Mutating a minibinder against CheW

The target is the chemotaxis protein CheW from Bacillota.

Target sequence: MKNNDNQYVIFKLEEEFYGININYVQTIEKMTEITRVPKTESYIKGVINLRGEIVPVIDLRKRFNLGIKEYDKDARIIVNKIEDVLIGFIVDSASEVKDINQEDIDYNIVDDSFSEGFIKGIGKIEDRVIILIDVYKILNMND

Starting binder sequence: SPADNYAYAEEEKGILRFFSQEAGEWLTVDMIDRTLYDEDGEVILYVVELEGVPLEIDDEESQLTFLKSLMVIYGGEIV

Predicted starting complex, target first:
């Protein structure tokens, strides 16, 4: 897996493009039945059984306090592995992998939105703005 | 306090316990039954036969991954 440190899986929430470093991503799945789990935060959708592994699934719209949307045919679960934790992120769509060089990332974020705490930086590629997420902050994990 | 997110794992023949910040209580994982119980012993999650595929948690790595995933859901931490 050489030379993929600058590669990002691109996904959408509402009208915005987001990126997650490909090194976290195990697979991207179509929506499947999610088993609800009680006594969780509202953004925990539940769990799925992915080939014999129990994977918690987070609704990223809810995690980012964005508008509610019924899942359509484009919705995906991005399954991540972060320090041996398997976690799925429900997104509106996910279909691209792009290189974003460090020099094209602005880490100086000035924004008072709720989701600012989950943003690592702003990348620009082919005149598109890509919001790079901080997976550790999303999961309340220390890195 | 930092201890509010603290989890203790107590291994006794596949039984683990941790404090869940989100649930506000101690939760118990039976790794043999693949079942999660609340502090009163009521079933929270019964994972046998999800989507008809048996859960094959036969090795330490798979068991640890399962336990860590539960910690993310419930705001716990393995020590």
């Amino acid at each position: 897996m050489k030379n993929n440190d600058n590669q990002y899986v691109i996904f959408k929430l509402e009208e915005e493009f987001y990126g997650i470093n490909i090194n976290y991503v195990q697979t991207i799945e179509k929506m499947t039945e999610i088993t609800r789990v009680p006594k969780t935060e509202s953004y925990i959708k539940g769990v799925i059984n992915l080939r014999g592994e129990i994977v918690p699934v987070i609704d990223l719209r809810k995690r980012f306090n964005l508008g509610i949307k019924e899942y359509d045919k484009d919705a995906r679960i991005i399954v991540n592995k972060i320090e041996d934790v398997l976690i799925g992120f429900i997104v509106d769509s996910a279909s691209e992998v792009k290189d974003i060089n460090q020099e094209d990332i602005d880490y100086n974020i000035v924004d008072d939105s709720f989701s600012e705490g989950f943003i690592k930086g702003i990348g620009k590629i082919e005149d598109r703005v890509i919001i790079l997420i901080d997976v550790y902050k999303i999961l309340n994990m220390n890195d | 306090s930092p201890a509010d997110n603290y989890a203790y794992a107590e291994e006794e023949k596949g039984i683990l316990r941790f404090f869940s910040q989100e649930a506000g209580e101690w939760l118990t994982v039976d790794m043999i039954d693949r079942t999660l119980y609340d502090e009163d012993g009521e079933v929270i999650l019964y994972v046998v036969e999800l989507e008809g595929v048996p859960l094959e948690i036969d090795d330490e790595e798979s068991q640890l991954t399962f336990l860590k995933s539960l910690m993310v859901i419930y705001g716990g931490e393995i020590v």

Every structure and outcome described here is computed, and none has been measured.

The first variant is L55→T, in the binder's fourth strand. The starting design has no reliable placement on CheW, so L55 has no assignable partners. The variant scores about level with it and is equally unplaced, so the starting design stays as the parent sequence.

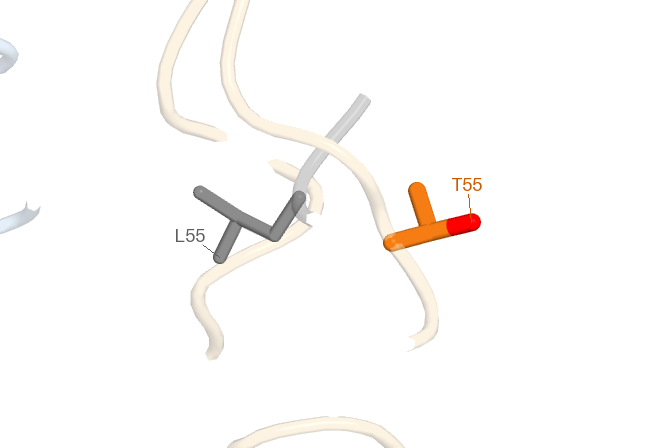
L55→T, with the old side chain gray and the new one orange; target residues, blue in these close-ups, are too distant to appear here. These views use one predicted model apiece and draw its polar contacts as dashes; the description keeps to bonds found in a majority of the models.

L45→I moves the branch point of a third-strand side chain whose contacts are likewise unknown. In silico it makes little difference. The binder still has no settled position, and L45 is kept.

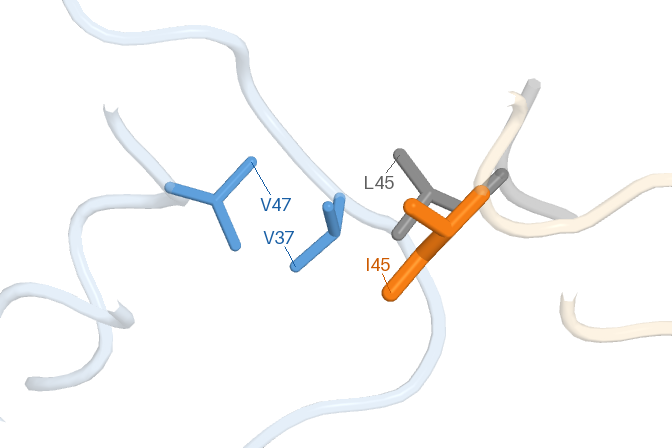
L45→I, shown with target residues V37 and V47.

Q21→E + M31→L alters a binder loop and the second strand, neither with defined contacts. The pair performs much like the parent sequence, leaves the docking uncertain and is not carried forward.

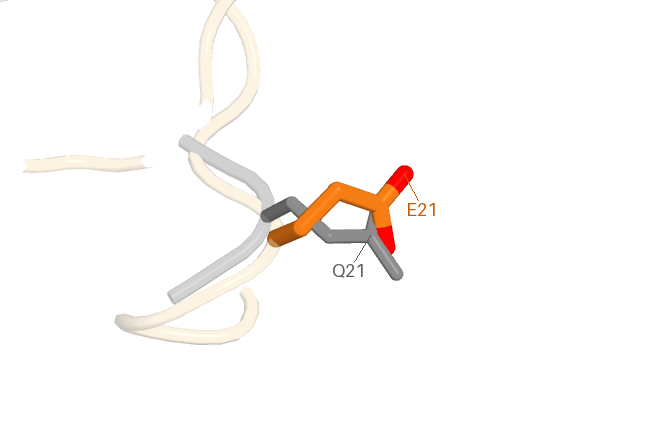
Q21→E, with no target residue near enough to draw.

F66→D replaces an aromatic ring in the binder's helix, as yet without known partners, with a short acid. This variant is inferior by the score and is dropped. Losing hydrophobic surface could be the cause, but there is no trustworthy complex in which to check.

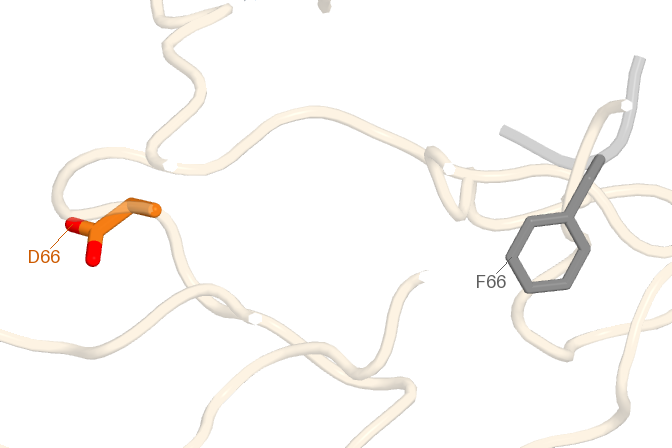
F66→D, with no target residue in drawing range.

E22→R reverses the charge of a binder loop residue that has no established contacts. Predicted binding is essentially unchanged. The placement remains unresolved, and the glutamate stays.

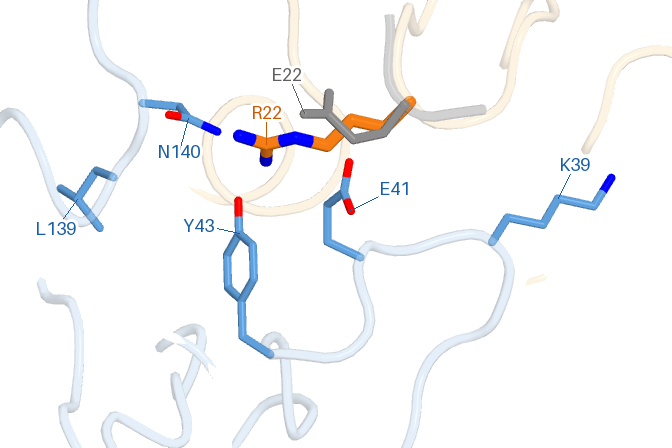
E22→R, with target residues K39, E41, Y43, L139 and N140.

D38→E lengthens an acid in another binder loop, again with no partner to assign. The result is a near tie with the parent sequence. The extra methylene brings no definite binding mode and is not adopted.

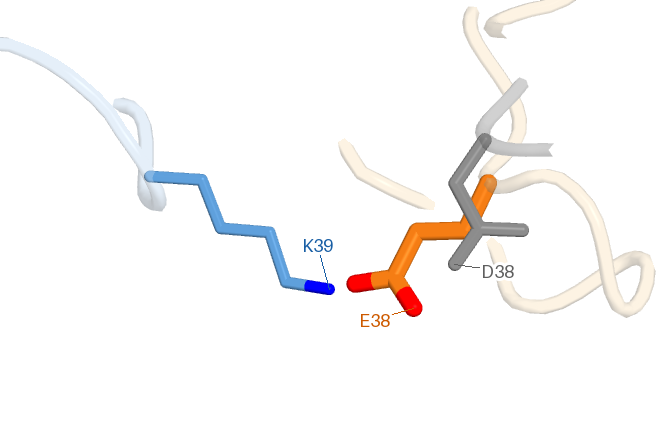
D38→E, shown with target K39.

G14→K + G75→Q puts side chains on two binder glycines, one in the first strand and one in the loop after the helix, neither with defined contacts. The variant outperforms the parent sequence in silico and takes its place. The binder now docks in a credible position, with Q75 grazing target N140 and K14 making no persistent contact. So light a touch hardly explains the gain. Replacing glycines may steady the binder's backbone, but neither mutation can be credited alone.

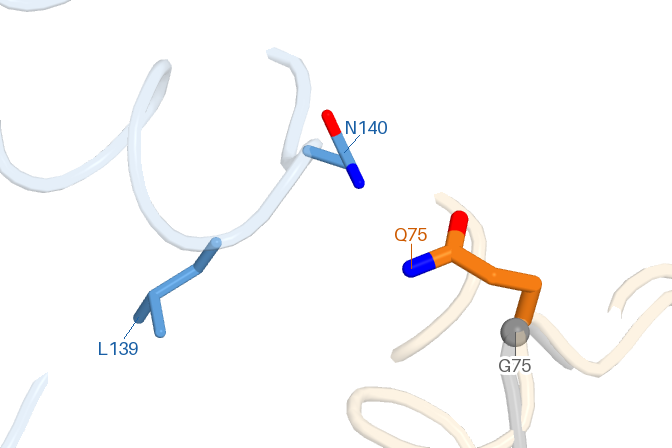
G75→Q, with target residues L139 and N140.

E49→D + M71→A shortens side chains in the binder's third strand and helix, neither of which consistently touches CheW. The variant is expected to be a weaker binder and is set aside. Its docking becomes uncertain again. Direct contacts do not account for this, though one or both residues may support the binder's own fold.

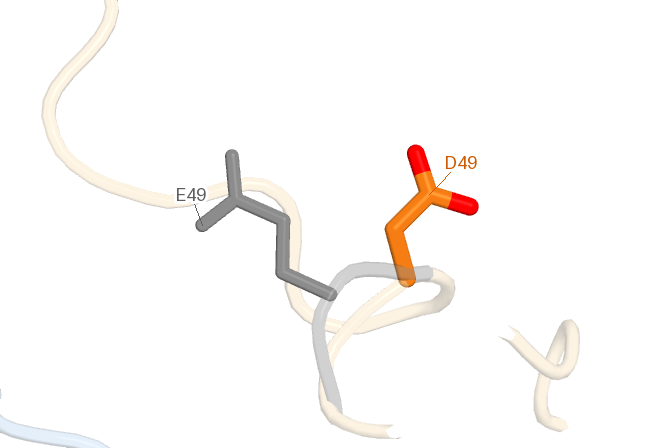
E49→D, with no target residue close enough to show.

E51→G removes a binder loop side chain that only brushes target N49. The score hardly moves, and E51 is retained. The glycine has no lasting contact, suggesting that the touch on N49 is worth little.

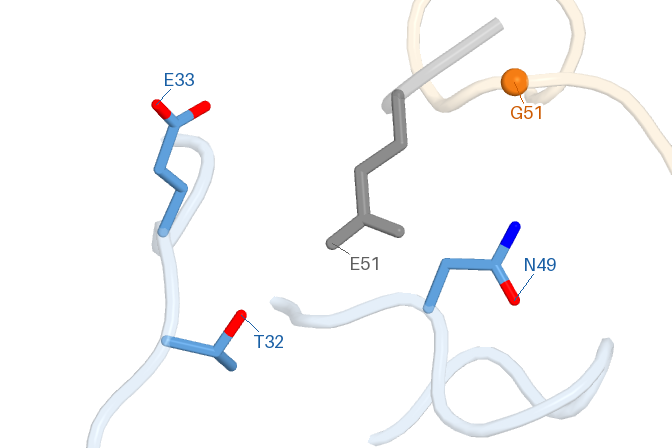
E51→G, with target residues T32, E33 and N49.

E25→W changes a second-strand glutamate that lies against target K39 and forms a salt bridge with it. This variant underperforms badly in silico and is discarded. It can no longer be placed reliably. Tryptophan cannot supply the negative charge that complements the lysine, and its bulk may also be hard to accommodate.

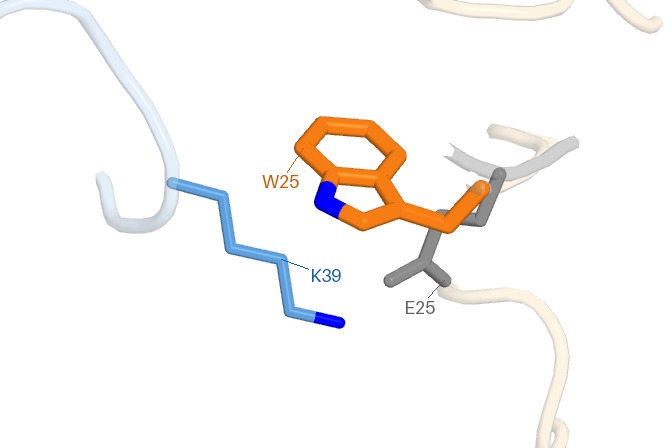
E25→W, shown with target K39.

T65→S takes a methyl group from a helix residue that hydrogen bonds to the backbone of target D84 and rests on target L86. The variant is about equal by the score, so T65 stays. Serine keeps the hydrogen bond and loses the L86 contact, while binder R34 and V53 pick up contacts with target I54. The hydroxyl may be the useful part, or the new packing may offset the loss.

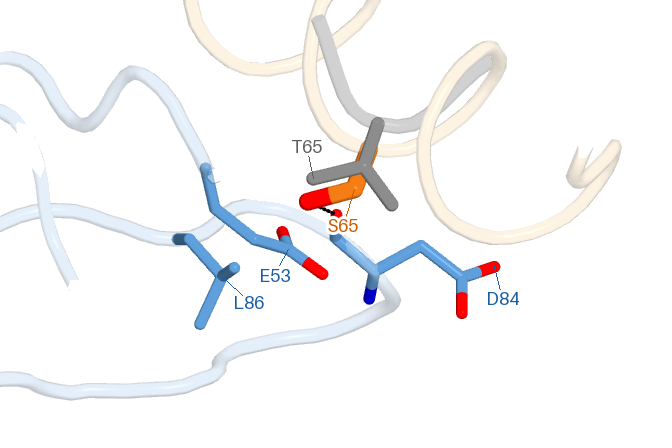
T65→S, with target residues E53, D84 and L86.

S20→D adds a charge at a first-strand position that has no regular contact with CheW. The variant is far superior by the score and becomes the parent sequence. D20 itself sits near target E41, a pairing of like charges that would ordinarily be unfavorable. However, the whole binder shifts. Its T28 gains a backbone hydrogen bond to target K39 and its V29 settles against target P38 and K39, while its E22 gives up contacts with target T40 and E41. One reading is that repulsion nudges the binder into a better fit along this target loop, making the benefit indirect.

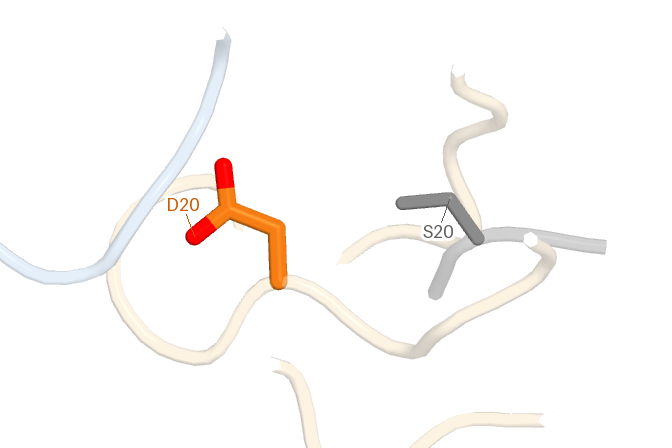
S20→D, with the two binders superimposed and no target residue close enough to draw.

Q75→G restores the original glycine where the binder's glutamine now lies against target N140 and hydrogen bonds to it. Expected binding stays about the same, and Q75 remains in the parent sequence. Glycine loses the contact, so the link to N140 appears dispensable, at least with K14 and D20 in the binder.

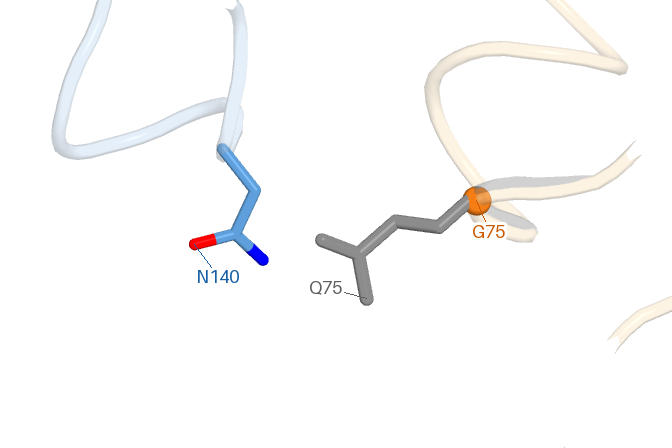
Q75→G, shown with target N140.

L55→V + D58→Y changes the binder's fourth strand and the loop after it. L55 covers target V47 and I54, while D58 sits against target G52 and shares a backbone-to-backbone hydrogen bond with it. The pair underperforms in silico and is not kept. V55 reaches only I54, and Y58 merely skims target N49 and G52, without the hydrogen bond. The binder's helix also loses contacts: T65 with target L86, F66 with target P56, and the salt bridge from K68 to target D84. Valine may be too short or tyrosine too bulky, and this variant cannot separate the two.

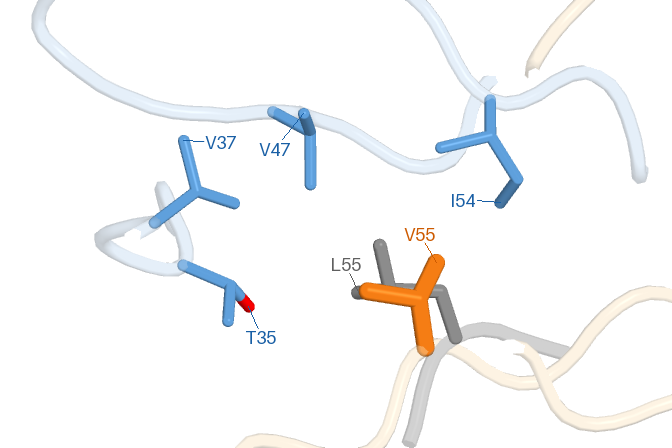
L55→V, with target residues T35, V37, V47 and I54.

E51→I + D58→L makes two acidic loop residues of the binder hydrophobic. In the current arrangement E51 leans on target P38 and forms a salt bridge with target K39, and D58 has its backbone bond to target G52. The variant is expected to be a much weaker binder and is rejected. No dependable docking survives. Loss of the salt bridge, distortion of the loop at position 58, or both could be responsible. The earlier tolerance of E51→G does not settle this, since E51 was not then paired with K39.

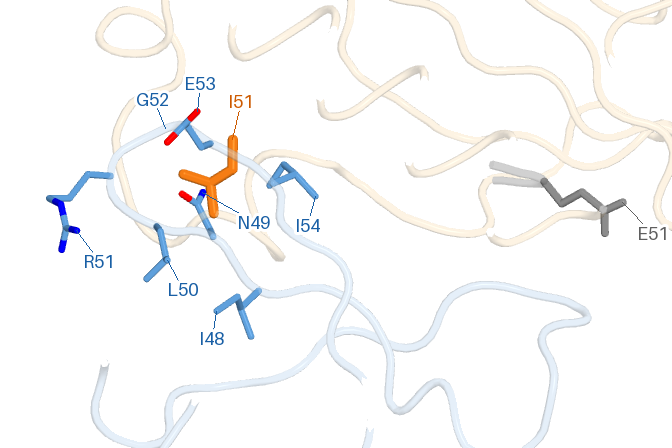
E51→I, shown with the target stretch from I48 to I54.

L50→A trims a third-strand leucine that nestles against target V37 and P38. By the score it is far inferior, and the leucine stays. The binder loses its defined position, probably because alanine is too small to cover this nonpolar patch, although the leucine might also brace the binder's fold.

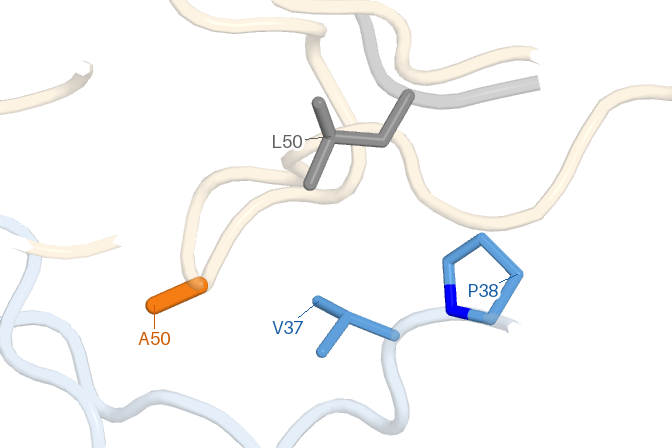
L50→A, with target residues V37 and P38.

Q21→N + F66→V combines a change at a binder loop residue that has no stable target contact with one at the helix phenylalanine, which now spans target V47, I54 and P56. The variant underperforms by a wide margin in silico and is dropped. It has no convincing placement. Loss of the ring is the likelier cause, in keeping with F66→D, though the two mutations are not tested apart.

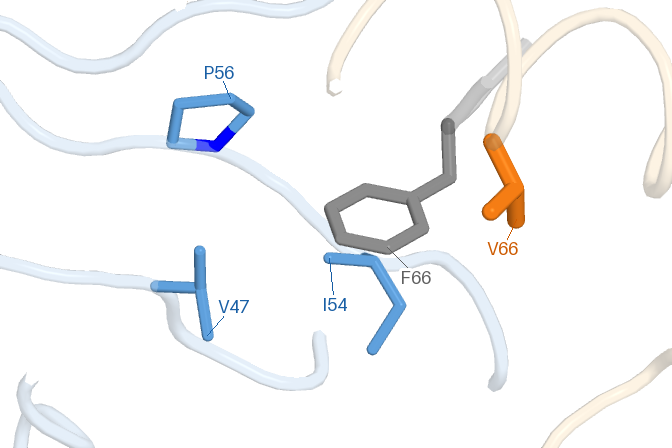
F66→V, with target residues V47, I54 and P56.

L50→I swaps the binder leucine on target V37 and P38 for its isomer. The two sequences come out roughly even, and the parent sequence is unchanged. Isoleucine holds on to P38 but not V37. Set beside the alanine result, this suggests that hydrophobic bulk matters more here than exact shape.

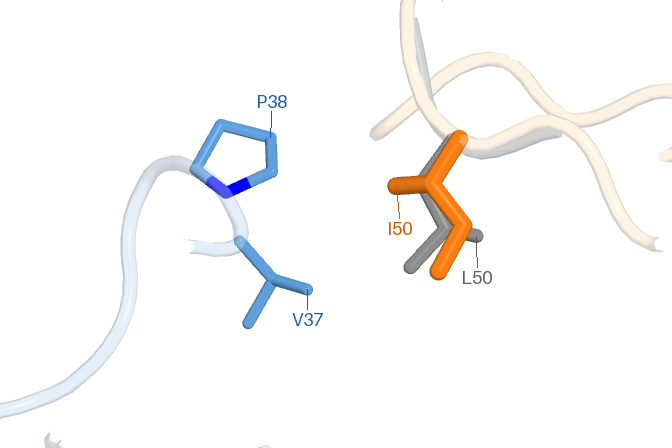
L50→I, shown with target V37 and P38.

Q21→E, this time alone, adds a charge at a binder loop position that does not steadily engage CheW. There is no appreciable change in silico, so Q21 is kept. Glutamate finds no lasting partner either. This tolerance fits the idea that F66→V, more than Q21→N, hurt the earlier pair.

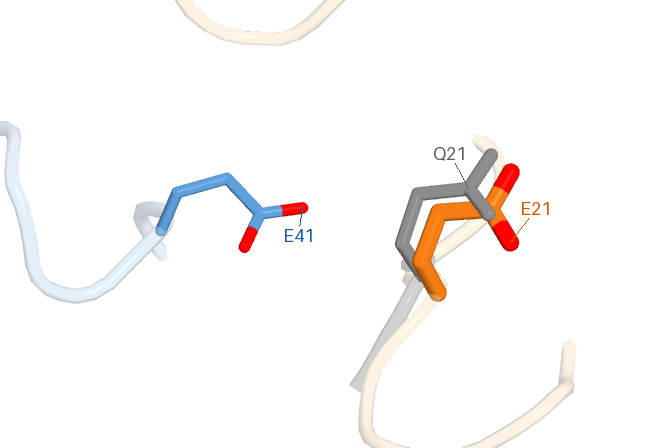
Q21→E, shown with target E41.

The best design overall carries G14→K + S20→D + G75→Q. It is expected to be a much stronger binder than the starting design, and its interface is predicted with confidence.

Final binder sequence: SPADNYAYAEEEKKILRFFDQEAGEWLTVDMIDRTLYDEDGEVILYVVELEGVPLEIDDEESQLTFLKSLMVIYQGEIV

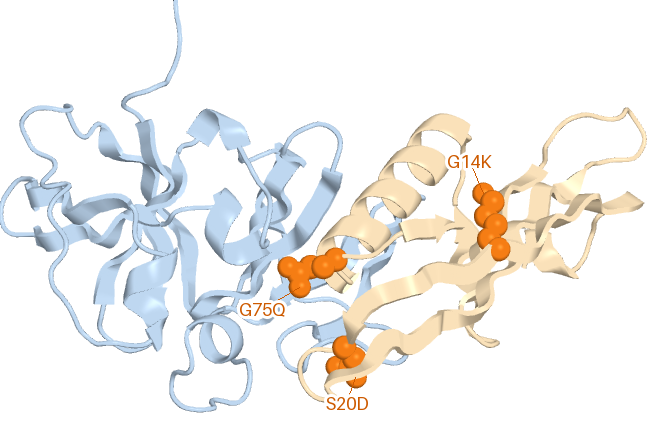
The final complex, with CheW pale blue, the binder pale orange and the side chains that differ from the start as orange spheres.

The predictions favor a binder that covers CheW's nonpolar surface with large hydrophobic side chains. Binder F66, L55, I57 and I73 lie over the patch formed by target I44, V47, I54 and P56, while binder L50 covers target V37 and P38. The evidence is cleanest at position 50, where leucine or isoleucine serves and alanine does not. An aromatic ring at 66 and a leucine at 55 also appear preferred, though that inference rests largely on paired mutations.

Around this center, the models favor backbone hydrogen bonds and complementary charges. Binder T28 and Y74 hydrogen bond to the target loop at K39 and P38, with binder F18 and V29 packed alongside. Binder D58 and S69 bond to the target backbone at G52 and L86. An acid facing target K39 recurs, as binder E25 before the shift and E51 after it, and binder K68 pairs with target D84. Binder K14 and D20 are worth retaining, although neither makes an evidently favorable contact of its own.

The predictions tolerate glutamate at binder position 21, glycine at 75 and, before the shift, serine at 65. They argue against shrinking the central hydrophobic residues, against replacing interface acids with bulky nonpolar ones, and against assuming that a residue is free to change just because it does not touch the target.